# Fitting a two-helix binder to an aromatic, acidic site

The target is an ASCH domain-containing protein from Enterococcus, and the chosen site poses a mixed chemical problem. Its aromatic residues (W27, W29, Y59, Y60, Y115, W116, F123) offer broad greasy surfaces. Around them lie many acids (E25, E37, E56, D61, E62, E106, E108, E126) and a few lysines (K47, K118, K122). A binder must cover the rings and also answer the charges.

The binder is a 64-residue minibinder whose two helices both face the site. Structures and binding effects alike are computed here; none has been measured.

Target sequence: MNEQAKKYWKEFWQGEFPPTNVTAEQWGWEGTPMADELADLILKGIKTASCSSYDECLYYDEAPLSKIGSYTIVLNSKDEPVGIIKYTDMTVMPMNEVTEEIARAEGEGDLSYDYWYKVHKKFFRELLPQIGKEFYEEIPLAVERFELINAKEMS

Starting binder sequence: MSEEREERREELRRQLERALRLAKRASEAYDRLPDSDPEDRAYLRAALRNASQEIRRIRRRLAR

Backbone model:
């Protein structure tokens, strides 16, 4: 974590021992307007979920279930802390069992399931062959849920 | 370092290089689309988010 994120983390837990299960990350692509856009969706409570390929997690020896109860400091495109999220749930489910509520919680586009499905189907059809897998309607997704714990006041 | 470990690390390095190239192309396309089709913009956003996660995963794996 950079020094600004360390200072912010320490200040937020003032009077308590800060948890050690924390990361600091820009969402989307680092140093670009996308990081600001995704941070804004999180800060407004529009984005409260993230879906990824469970096959990809296993391919890279990741343990997504271990994220429950952990924290992420959300950074803007300038690497400045703007908020804190806490992961509250992780479920592995078939892609065709993703609900309208989950699709809306991803915060993308018009927030509809049809939009979410179209975008993610196209993406996973391109991603999965790269790890020796193929797309099918029931591919396992890691569905992560999180809540905004603090929005760093900017003004 | 075992032969198996070095082969896996080389594979990870190739995957990292590919992911960085794709992310660079997607980022450039994303910057050019602010006034275009919302579906294409959202697709590029999702692609970049997943590429960022993949790159982080590869880097963590290489650090082990």
């Amino acid at each position: 974590m950079n020094e600004q994120a360390k200072k912010y983390w320490k200040e937020f837990w003032q009077g308590e021992f800060p948890p050690t299960n924390v990361t600091a990350e820009q969402w989307g692509w680092e140093g670009t307007p996308m990081a600001d856009e995704l941070a804004d969706l999180i800060l407004k409570g529009i984005k409260t979920a993230s879906c990824s390929s469970y096959d990809e997690c296993l391919y890279y020896d990741e343990a997504p279930l271990s994220k429950i109860g952990s924290y992420t400091i959300v950074l803007n495109s300038k690497d400045e802390p703007v908020g804190i999220i806490k992961y509250t749930d992780m479920t592995v489910m078939p892609m065709n069992e993703v609900t309208e509520e989950i699709a809306r919680a991803e915060g993308e586009g018009d927030l509809s399931y049809d939009y979410w499905y179209k975008v993610h189907k196209k993406f996973f059809r391109e991603l999965l062959p790269q790890i020796g897998k193929e797309f099918y309607e029931e591919i396992p997704l890691a569905v992560e849920r999180f809540e905004l714990i603090n929005a760093k006041e900017m003004s | 370092m075992s032969e198996e470990r070095e082969e896996r690390r080389e594979e990870l390095r190739r995957q990292l290089e590919r992911a960085l190239r794709l992310a660079k192309r997607a980022s450039e396309a994303y910057d050019r689309l602010p006034d275009s089709d919302p579906e294409d913009r959202a697709y590029l956003r999702a692609a970049l988010r997943n590429a960022s996660q993949e790159i982080r995963r590869i880097r963590r794996r290489l650090a082990r």

Each variant below changes the best design so far, beginning with this one.

## R to S at position 8, Y to A at 43, R to K at 49, S to N at 52

What happens when four polar or aromatic contacts are altered together? On helix 1, the binder's R8 hydrogen-bonds to the backbone of the target's Y59. On helix 2, Y43 covers K122 and F123 and bonds to E126, R49 pairs with E106 while sitting near K47, and S52 bonds to the backbone of G28.

Computed binding stays about level, so the best design so far is unchanged. The new side chains are not placed reliably, and the contacts do not explain why the losses cost so little.

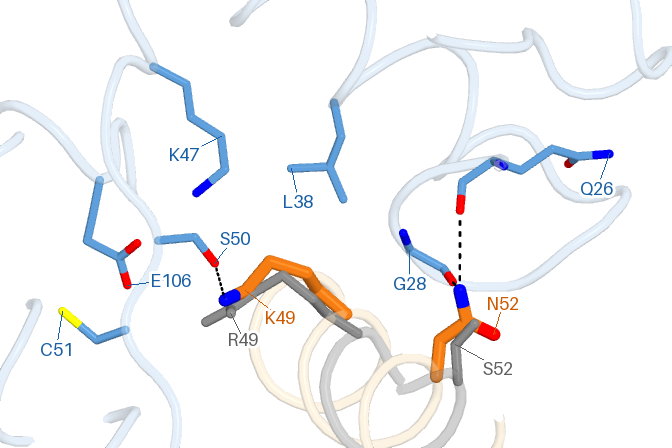
Close-up of R to K at position 49 and S to N at position 52, with the old side chains gray, the new ones orange and target residues including G28, K47 and E106 blue. Dashes in these pictures mark polar contacts in a single prediction; the text counts only contacts that most of the models share.

## A to E at position 42

Can a small residue on helix 2 become an acid? The binder's A42 rests against the target's Y115.

The change is predicted to leave affinity roughly where it was, and the design is not carried forward. E42 still touches Y115, but hydrogen bonds from the binder's E11 to Y59 and from Y30 to E37 disappear. The new acid probably adds little because it gains no positively charged partner.

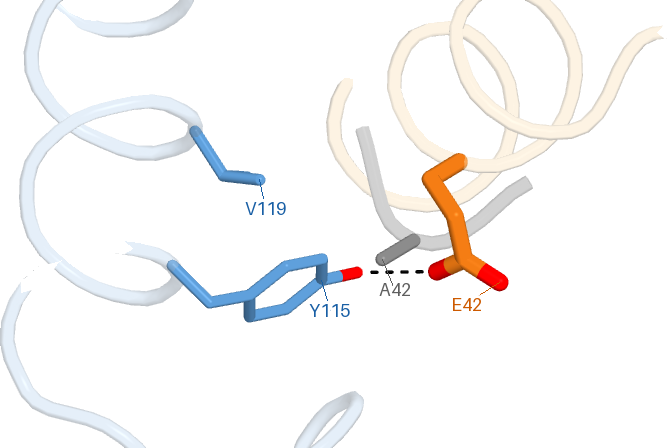
Close-up of A to E at position 42, with the target's Y115 and V119.

## Y to K at position 30

Would a positive charge serve better beside an acid? The binder's Y30, on helix 1, covers the target's M34 and hydrogen-bonds to E37.

No clear shift in predicted binding follows, and Y30 stays. Lysine could in principle pair with E37, but the model gives it no dependable position, so that idea remains untested.

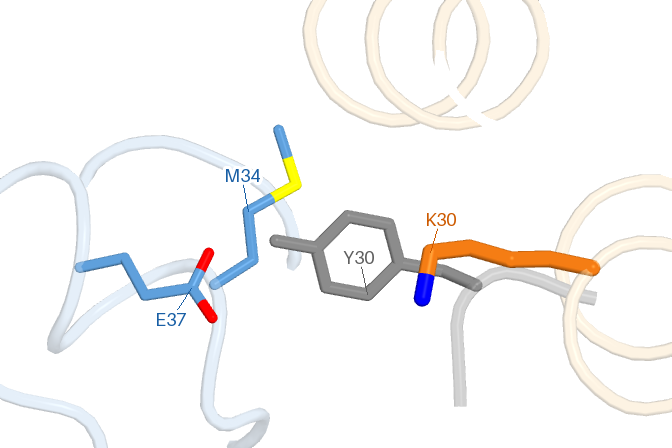
Close-up of Y to K at position 30, with the target's M34 and E37.

## Y to R at position 30, L to M at 48, I to A at 55, R to I at 64

Here the edge and the greasy middle change at once. The binder's Y30 touches M34 and E37, L48 covers W29 and M34, I55 covers W29, and R64, at the chain's end, pairs with D61.

This variant is expected to reduce affinity, and it is set aside. None of the four new side chains is placed with confidence. Less greasy cover at I55 and a lost charge at R64 may both contribute, but the changes cannot be separated.

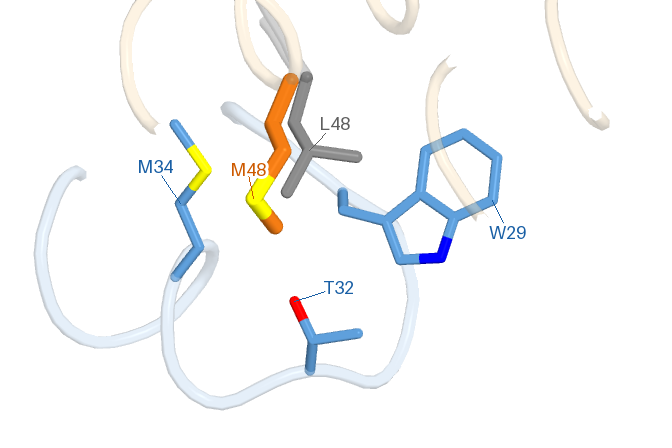
Close-up of L to M at position 48, with the target's W29, T32 and M34.

## A to G at position 23

What if a helix 1 residue facing a tryptophan loses its only side-chain carbon? The binder's A23 sits against the target's W29.

Computed binding goes up, and G23 is carried forward. Glycine itself scarcely meets W29, but the binder's S27 now does, and R57 gains a salt bridge with E62. The smaller residue perhaps lets its neighbors settle closer.

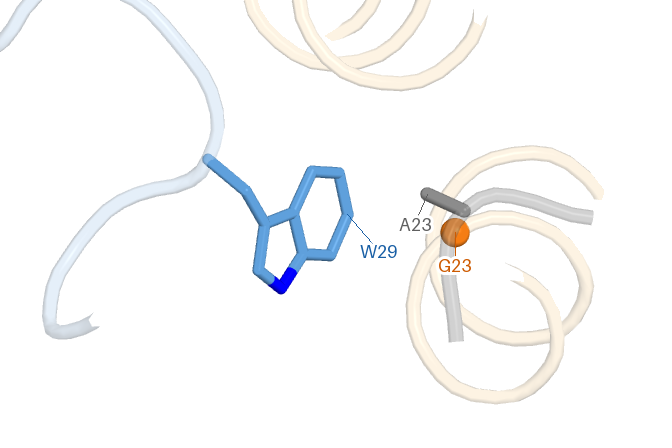
Close-up of A to G at position 23, with the target's W29.

## E to W at position 11, A to I at 47, N to W at 50, I to W at 55

Does an aromatic site welcome more bulk? The binder's E11 hydrogen-bonds to Y59. On helix 2, A47 touches F123, N50 bonds to E56 and lies on F123 and L127, and I55 covers W29.

A large predicted loss follows, and the best design so far stands. No new side chain settles into a reliable position. Three tryptophans and an isoleucine are probably too much volume for an interface already filled, though no single change can be blamed.

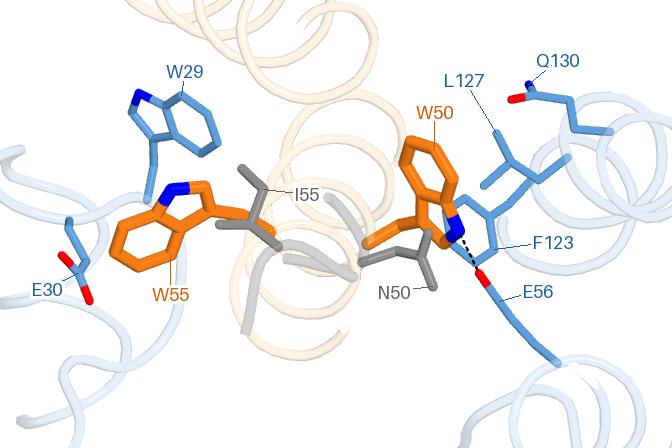
Close-up of N to W at position 50 and I to W at position 55, with target residues including W29, E56, F123 and L127.

## A to Y at position 19, S to I at 27, R to I at 45, R to N at 64

Now two small helix 1 residues grow and two arginines lose their charge. The binder's A19 grazes W29 and S27 lies against it; R45 covers M34 and pairs with E108, and R64 pairs with D61.

Predicted binding is far weaker, so nothing is kept. The replacements have no trustworthy placement. Added bulk near W29 and two missing positive charges beside acids are both plausible causes, still tangled together.

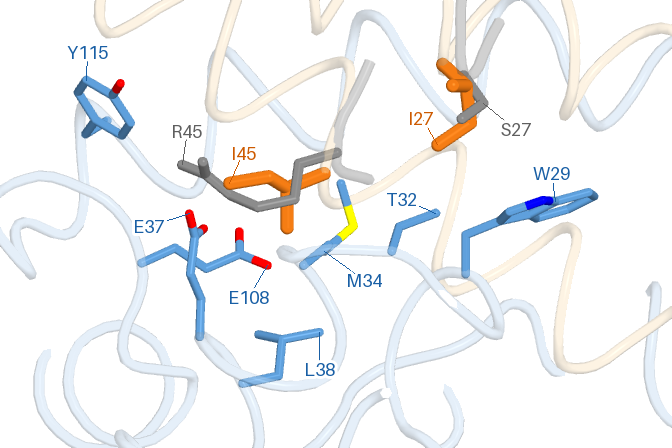
Close-up of S to I at position 27 and R to I at position 45, with target residues including W29, M34, E37 and E108.

## E to L at position 39, A to Y at 42, R to Q at 49, R to V at 61

Can helix 2 trade charge for greasy and aromatic contact? The binder's E39 pairs with K118, A42 touches Y115 and V119, R49 pairs with E106 and E108 but sits near K47, and R61 bonds to the backbone of Y59 and covers Y60 and D61.

The set is predicted to boost binding, and all four changes are carried forward. L39 now covers Y115 and V119, Y42 spreads over E108, G109, V119 and H120, and Q49 bonds to the backbone of G28; V61 only grazes Y60. Wider nonpolar cover likely helps, without showing which change matters most.

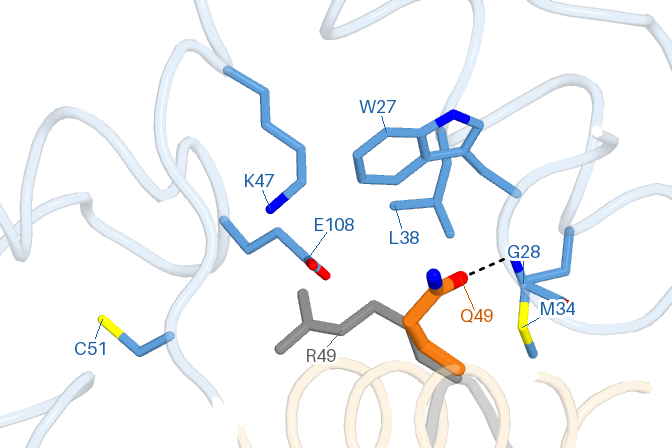
Close-up of R to Q at position 49, with target residues including G28, L38, K47 and E108.

## A to V at position 46

Is there room for two more carbons on helix 2? The binder's A46 only skims the target's V119 and F123.

There is room, it seems: a predicted gain, and V46 joins the best design so far. Valine rests on V119, H120 and F123. A larger nonpolar side chain beside nonpolar neighbors is the likely reason.

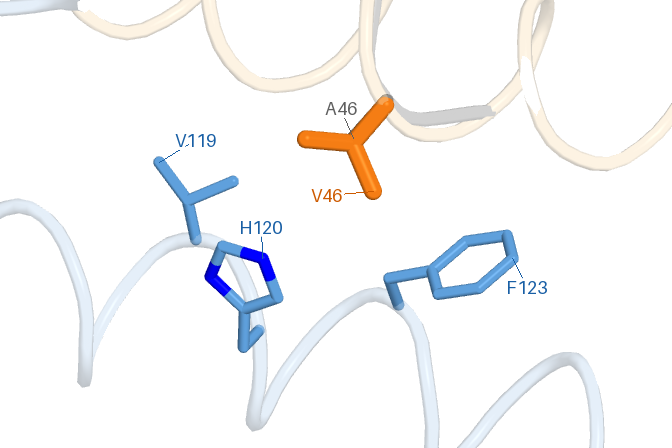
Close-up of A to V at position 46, with the target's V119, H120 and F123.

## A to S at position 19, R to L at 45, S to E at 52, R to E at 57

How much do the arginines' charges matter here? The binder's A19 grazes W29, R45 pairs with E37 and E108, S52 bonds to the backbone of G28, and R57 pairs with E56 and E62 while covering Y60.

Computed binding barely moves, and the variant is not adopted. L45 covers M34, L38 and E108. E52 lies on G28 and W29 but near the acid E30, and E57 keeps Y60 but sits near D61. Greasy contact at L45 may offset some lost charge pairing.

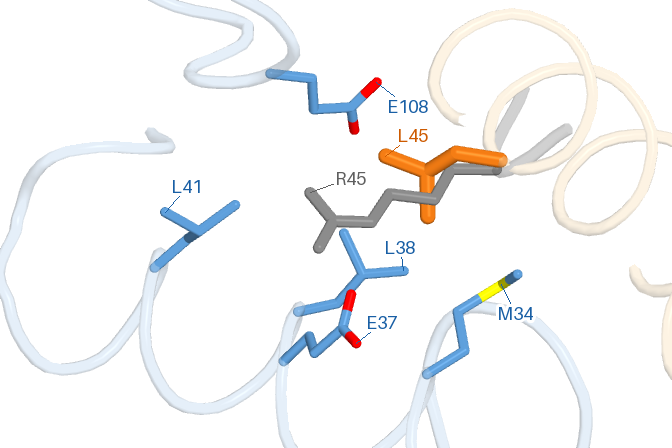
Close-up of R to L at position 45, with target residues including M34, E37, L38 and E108.

## Q to E at position 15

Does a charge matter where the partners are tyrosines? The binder's Q15, on helix 1, bonds to the target's Y59 and lies against it.

The effect on predicted binding is negligible, so Q15 remains. E15 bonds to both Y59 and Y60, while the binder's L12 loses its contact with Y60. Either polar side chain can probably satisfy the tyrosines.

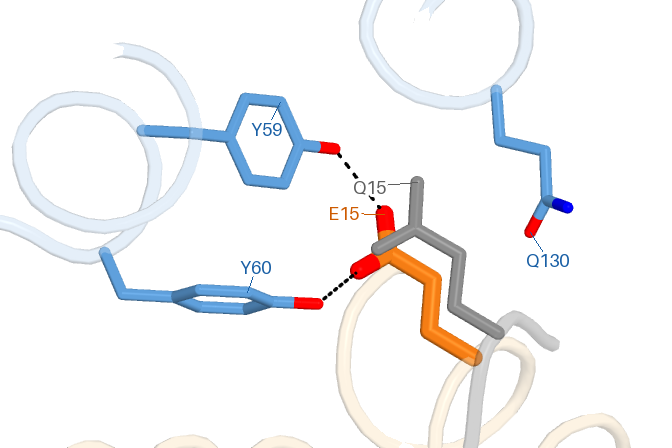
Close-up of Q to E at position 15, with the target's Y59, Y60 and Q130.

## G to T at position 23

Should the glycine facing W29 be filled in again, with something larger? The binder's G23 hardly meets that ring.

Predicted binding is weaker, and G23 stays. T23 does rest on W29, and the binder's S52 now reaches it too, but L48 loses its hold there. Extra contact is evidently not enough; size at this position seems to carry a cost.

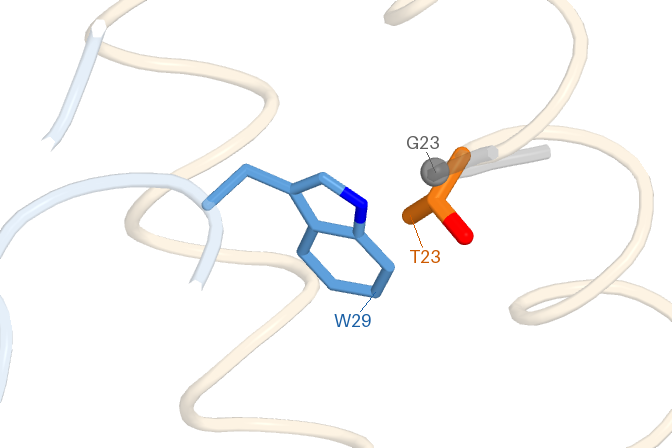
Close-up of G to T at position 23, with the target's W29.

## Y to M at position 30, D to I at 31, R to H at 56, R to Y at 57

What if polar residues on both helices give way? The binder's Y30 covers M34 and E37 and bonds to E37, D31 grazes P33, R56 pairs with E25 and E30, and R57 pairs with E56 and E62.

Computed binding goes down, and the changes are dropped. M30 keeps only M34, I31 and H56 hold no steady contact, and Y57 covers Y60 and E62 without a salt bridge. Fewer positive charges facing acids is a reasonable explanation, though not an isolated one.

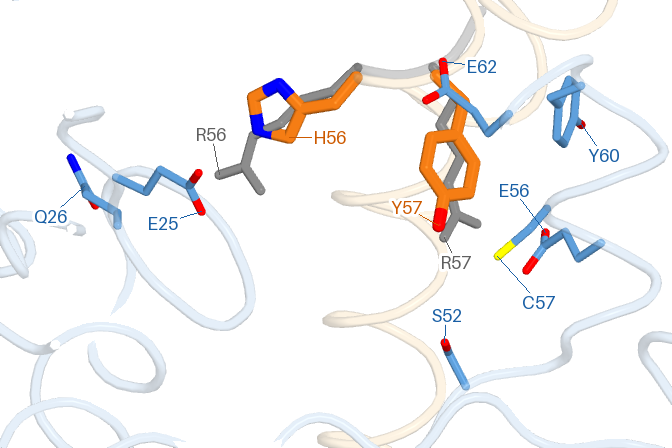
Close-up of R to H at position 56 and R to Y at position 57, with target residues including E25, E56, Y60 and E62.

## I to A at position 58

How much does this helix 2 isoleucine contribute? The binder's I58 lies on the target's Y60.

Trimming it leaves the prediction about even, and I58 is retained. A58 scarcely reaches Y60, and the binder's E54 loses its hydrogen bond there, while S52 gains W29. Other residues also cover Y60, which may soften the loss.

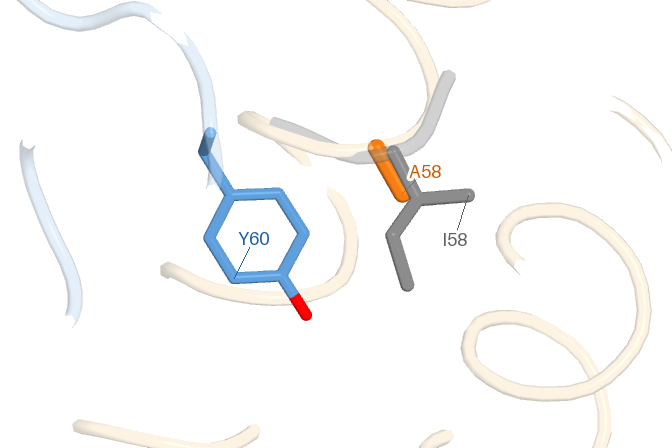
Close-up of I to A at position 58, with the target's Y60.

## E to Q at position 54

Can the charge go while the hydrogen bond stays? The binder's E54 bonds to Y60 and covers it, but lies near the target's acid E56.

This change is expected to enhance affinity, and Q54 is carried forward. It keeps both contacts with Y60, and the binder's Q15 and R60 gain hydrogen bonds to Y60. Removing a negative charge beside E56 is the likely benefit.

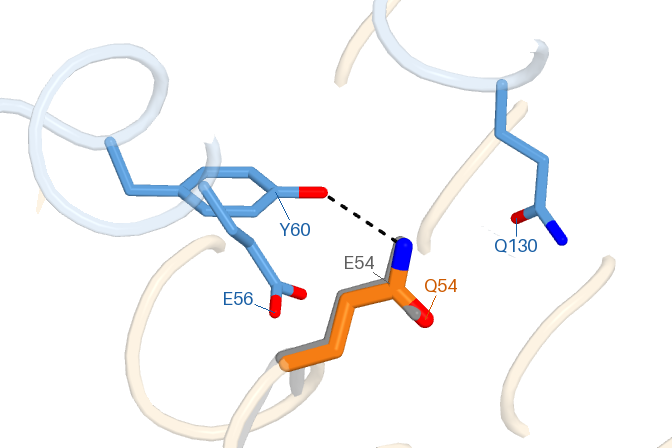
Close-up of E to Q at position 54, with the target's E56, Y60 and Q130.

## S to A at position 27, D to Q at 31, R to S at 45, L to A at 48

Do smaller side chains suit the region around W29 and M34? The binder's S27 touches W29, D31 grazes P33, R45 covers M34 and L38 and pairs with E37 and E108, and L48 covers W29 and M34.

There is a predicted gain, and the four changes are kept. A27 holds W29, Q31 rests on P33, S45 bonds to E108, A48 keeps M34, and Q49 now bonds to E108. Relief of crowding could explain this, but the individual shares are unknown.

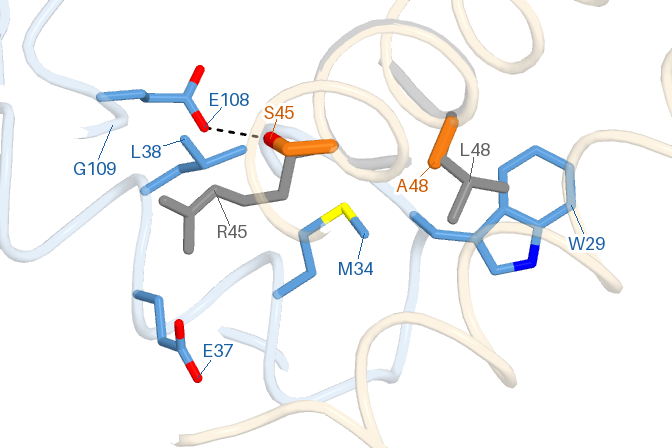
Close-up of R to S at position 45 and L to A at position 48, with target residues including W29, M34, E37 and E108.

## Q to E at position 15, on the updated design

Does the altered interface change the answer at this position? The binder's Q15 now bonds to Y59, Y60 and the backbone of Q130.

Predicted binding again holds steady, and Q15 stays. E15 keeps both tyrosines but not Q130. The binder's R8 gains Y59, while Q54 exchanges Y60 for E56. These gains and losses may roughly cancel.

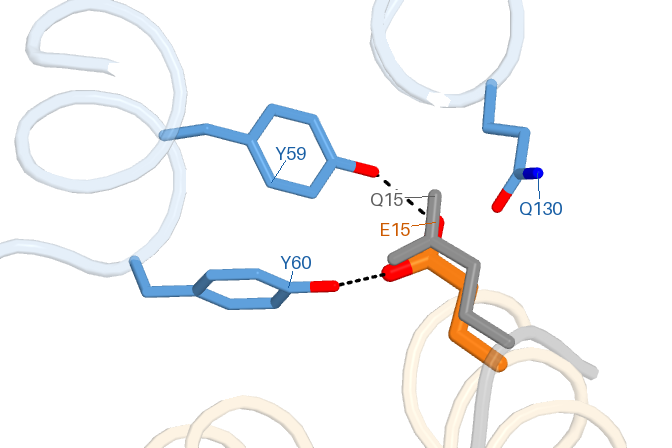
Close-up of Q to E at position 15 in the updated design, with the target's Y59, Y60 and Q130.

## The design that stands

The overall best is the variant with A27, Q31, S45 and A48, built on the earlier kept changes. Its computed binding is far stronger than the starting design's.

Final binder sequence: MSEEREERREELRRQLERALRLGKRAAEAYQRLPDSDPLDRYYLSVAAQNASQQIRRIRRVLAR

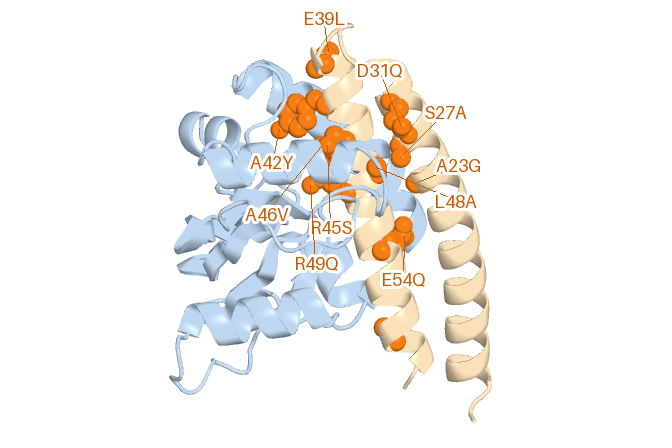
The whole final complex, with the target pale blue, the binder pale orange and the side chains that differ from the start shown as orange spheres.

## What this target wants from a binder

The predictions favor a small residue facing W29 at position 23: glycine beats alanine, and threonine does worse than glycine. Positions 27 and 48 fit the same pattern, since alanine appears there in a gain, but only alongside other changes.

Along helix 2, nonpolar contact with V119 and F123 is favored. Valine at 46 is the clearest case; leucine at 39 and tyrosine at 42 arrive in a favorable group. Bulk is not welcome everywhere, as the group with three tryptophans suggests.

Near E56, position 54 favors neutral glutamine over glutamate. Arginines at 56, 57 and 64 face acids and appear worth keeping, though their losses were only tested in groups, and one group with glutamate at 57 came out level. Position 45 tolerates several answers, depending on its companions.

Position 15 needs a polar side chain for the tyrosines, as far as tested, and glutamine or glutamate serves equally. Lysine at 30 and alanine at 58 also change little on their own. What the predictions advise avoiding is extra size beside W29 and negative charge beside the target's acids.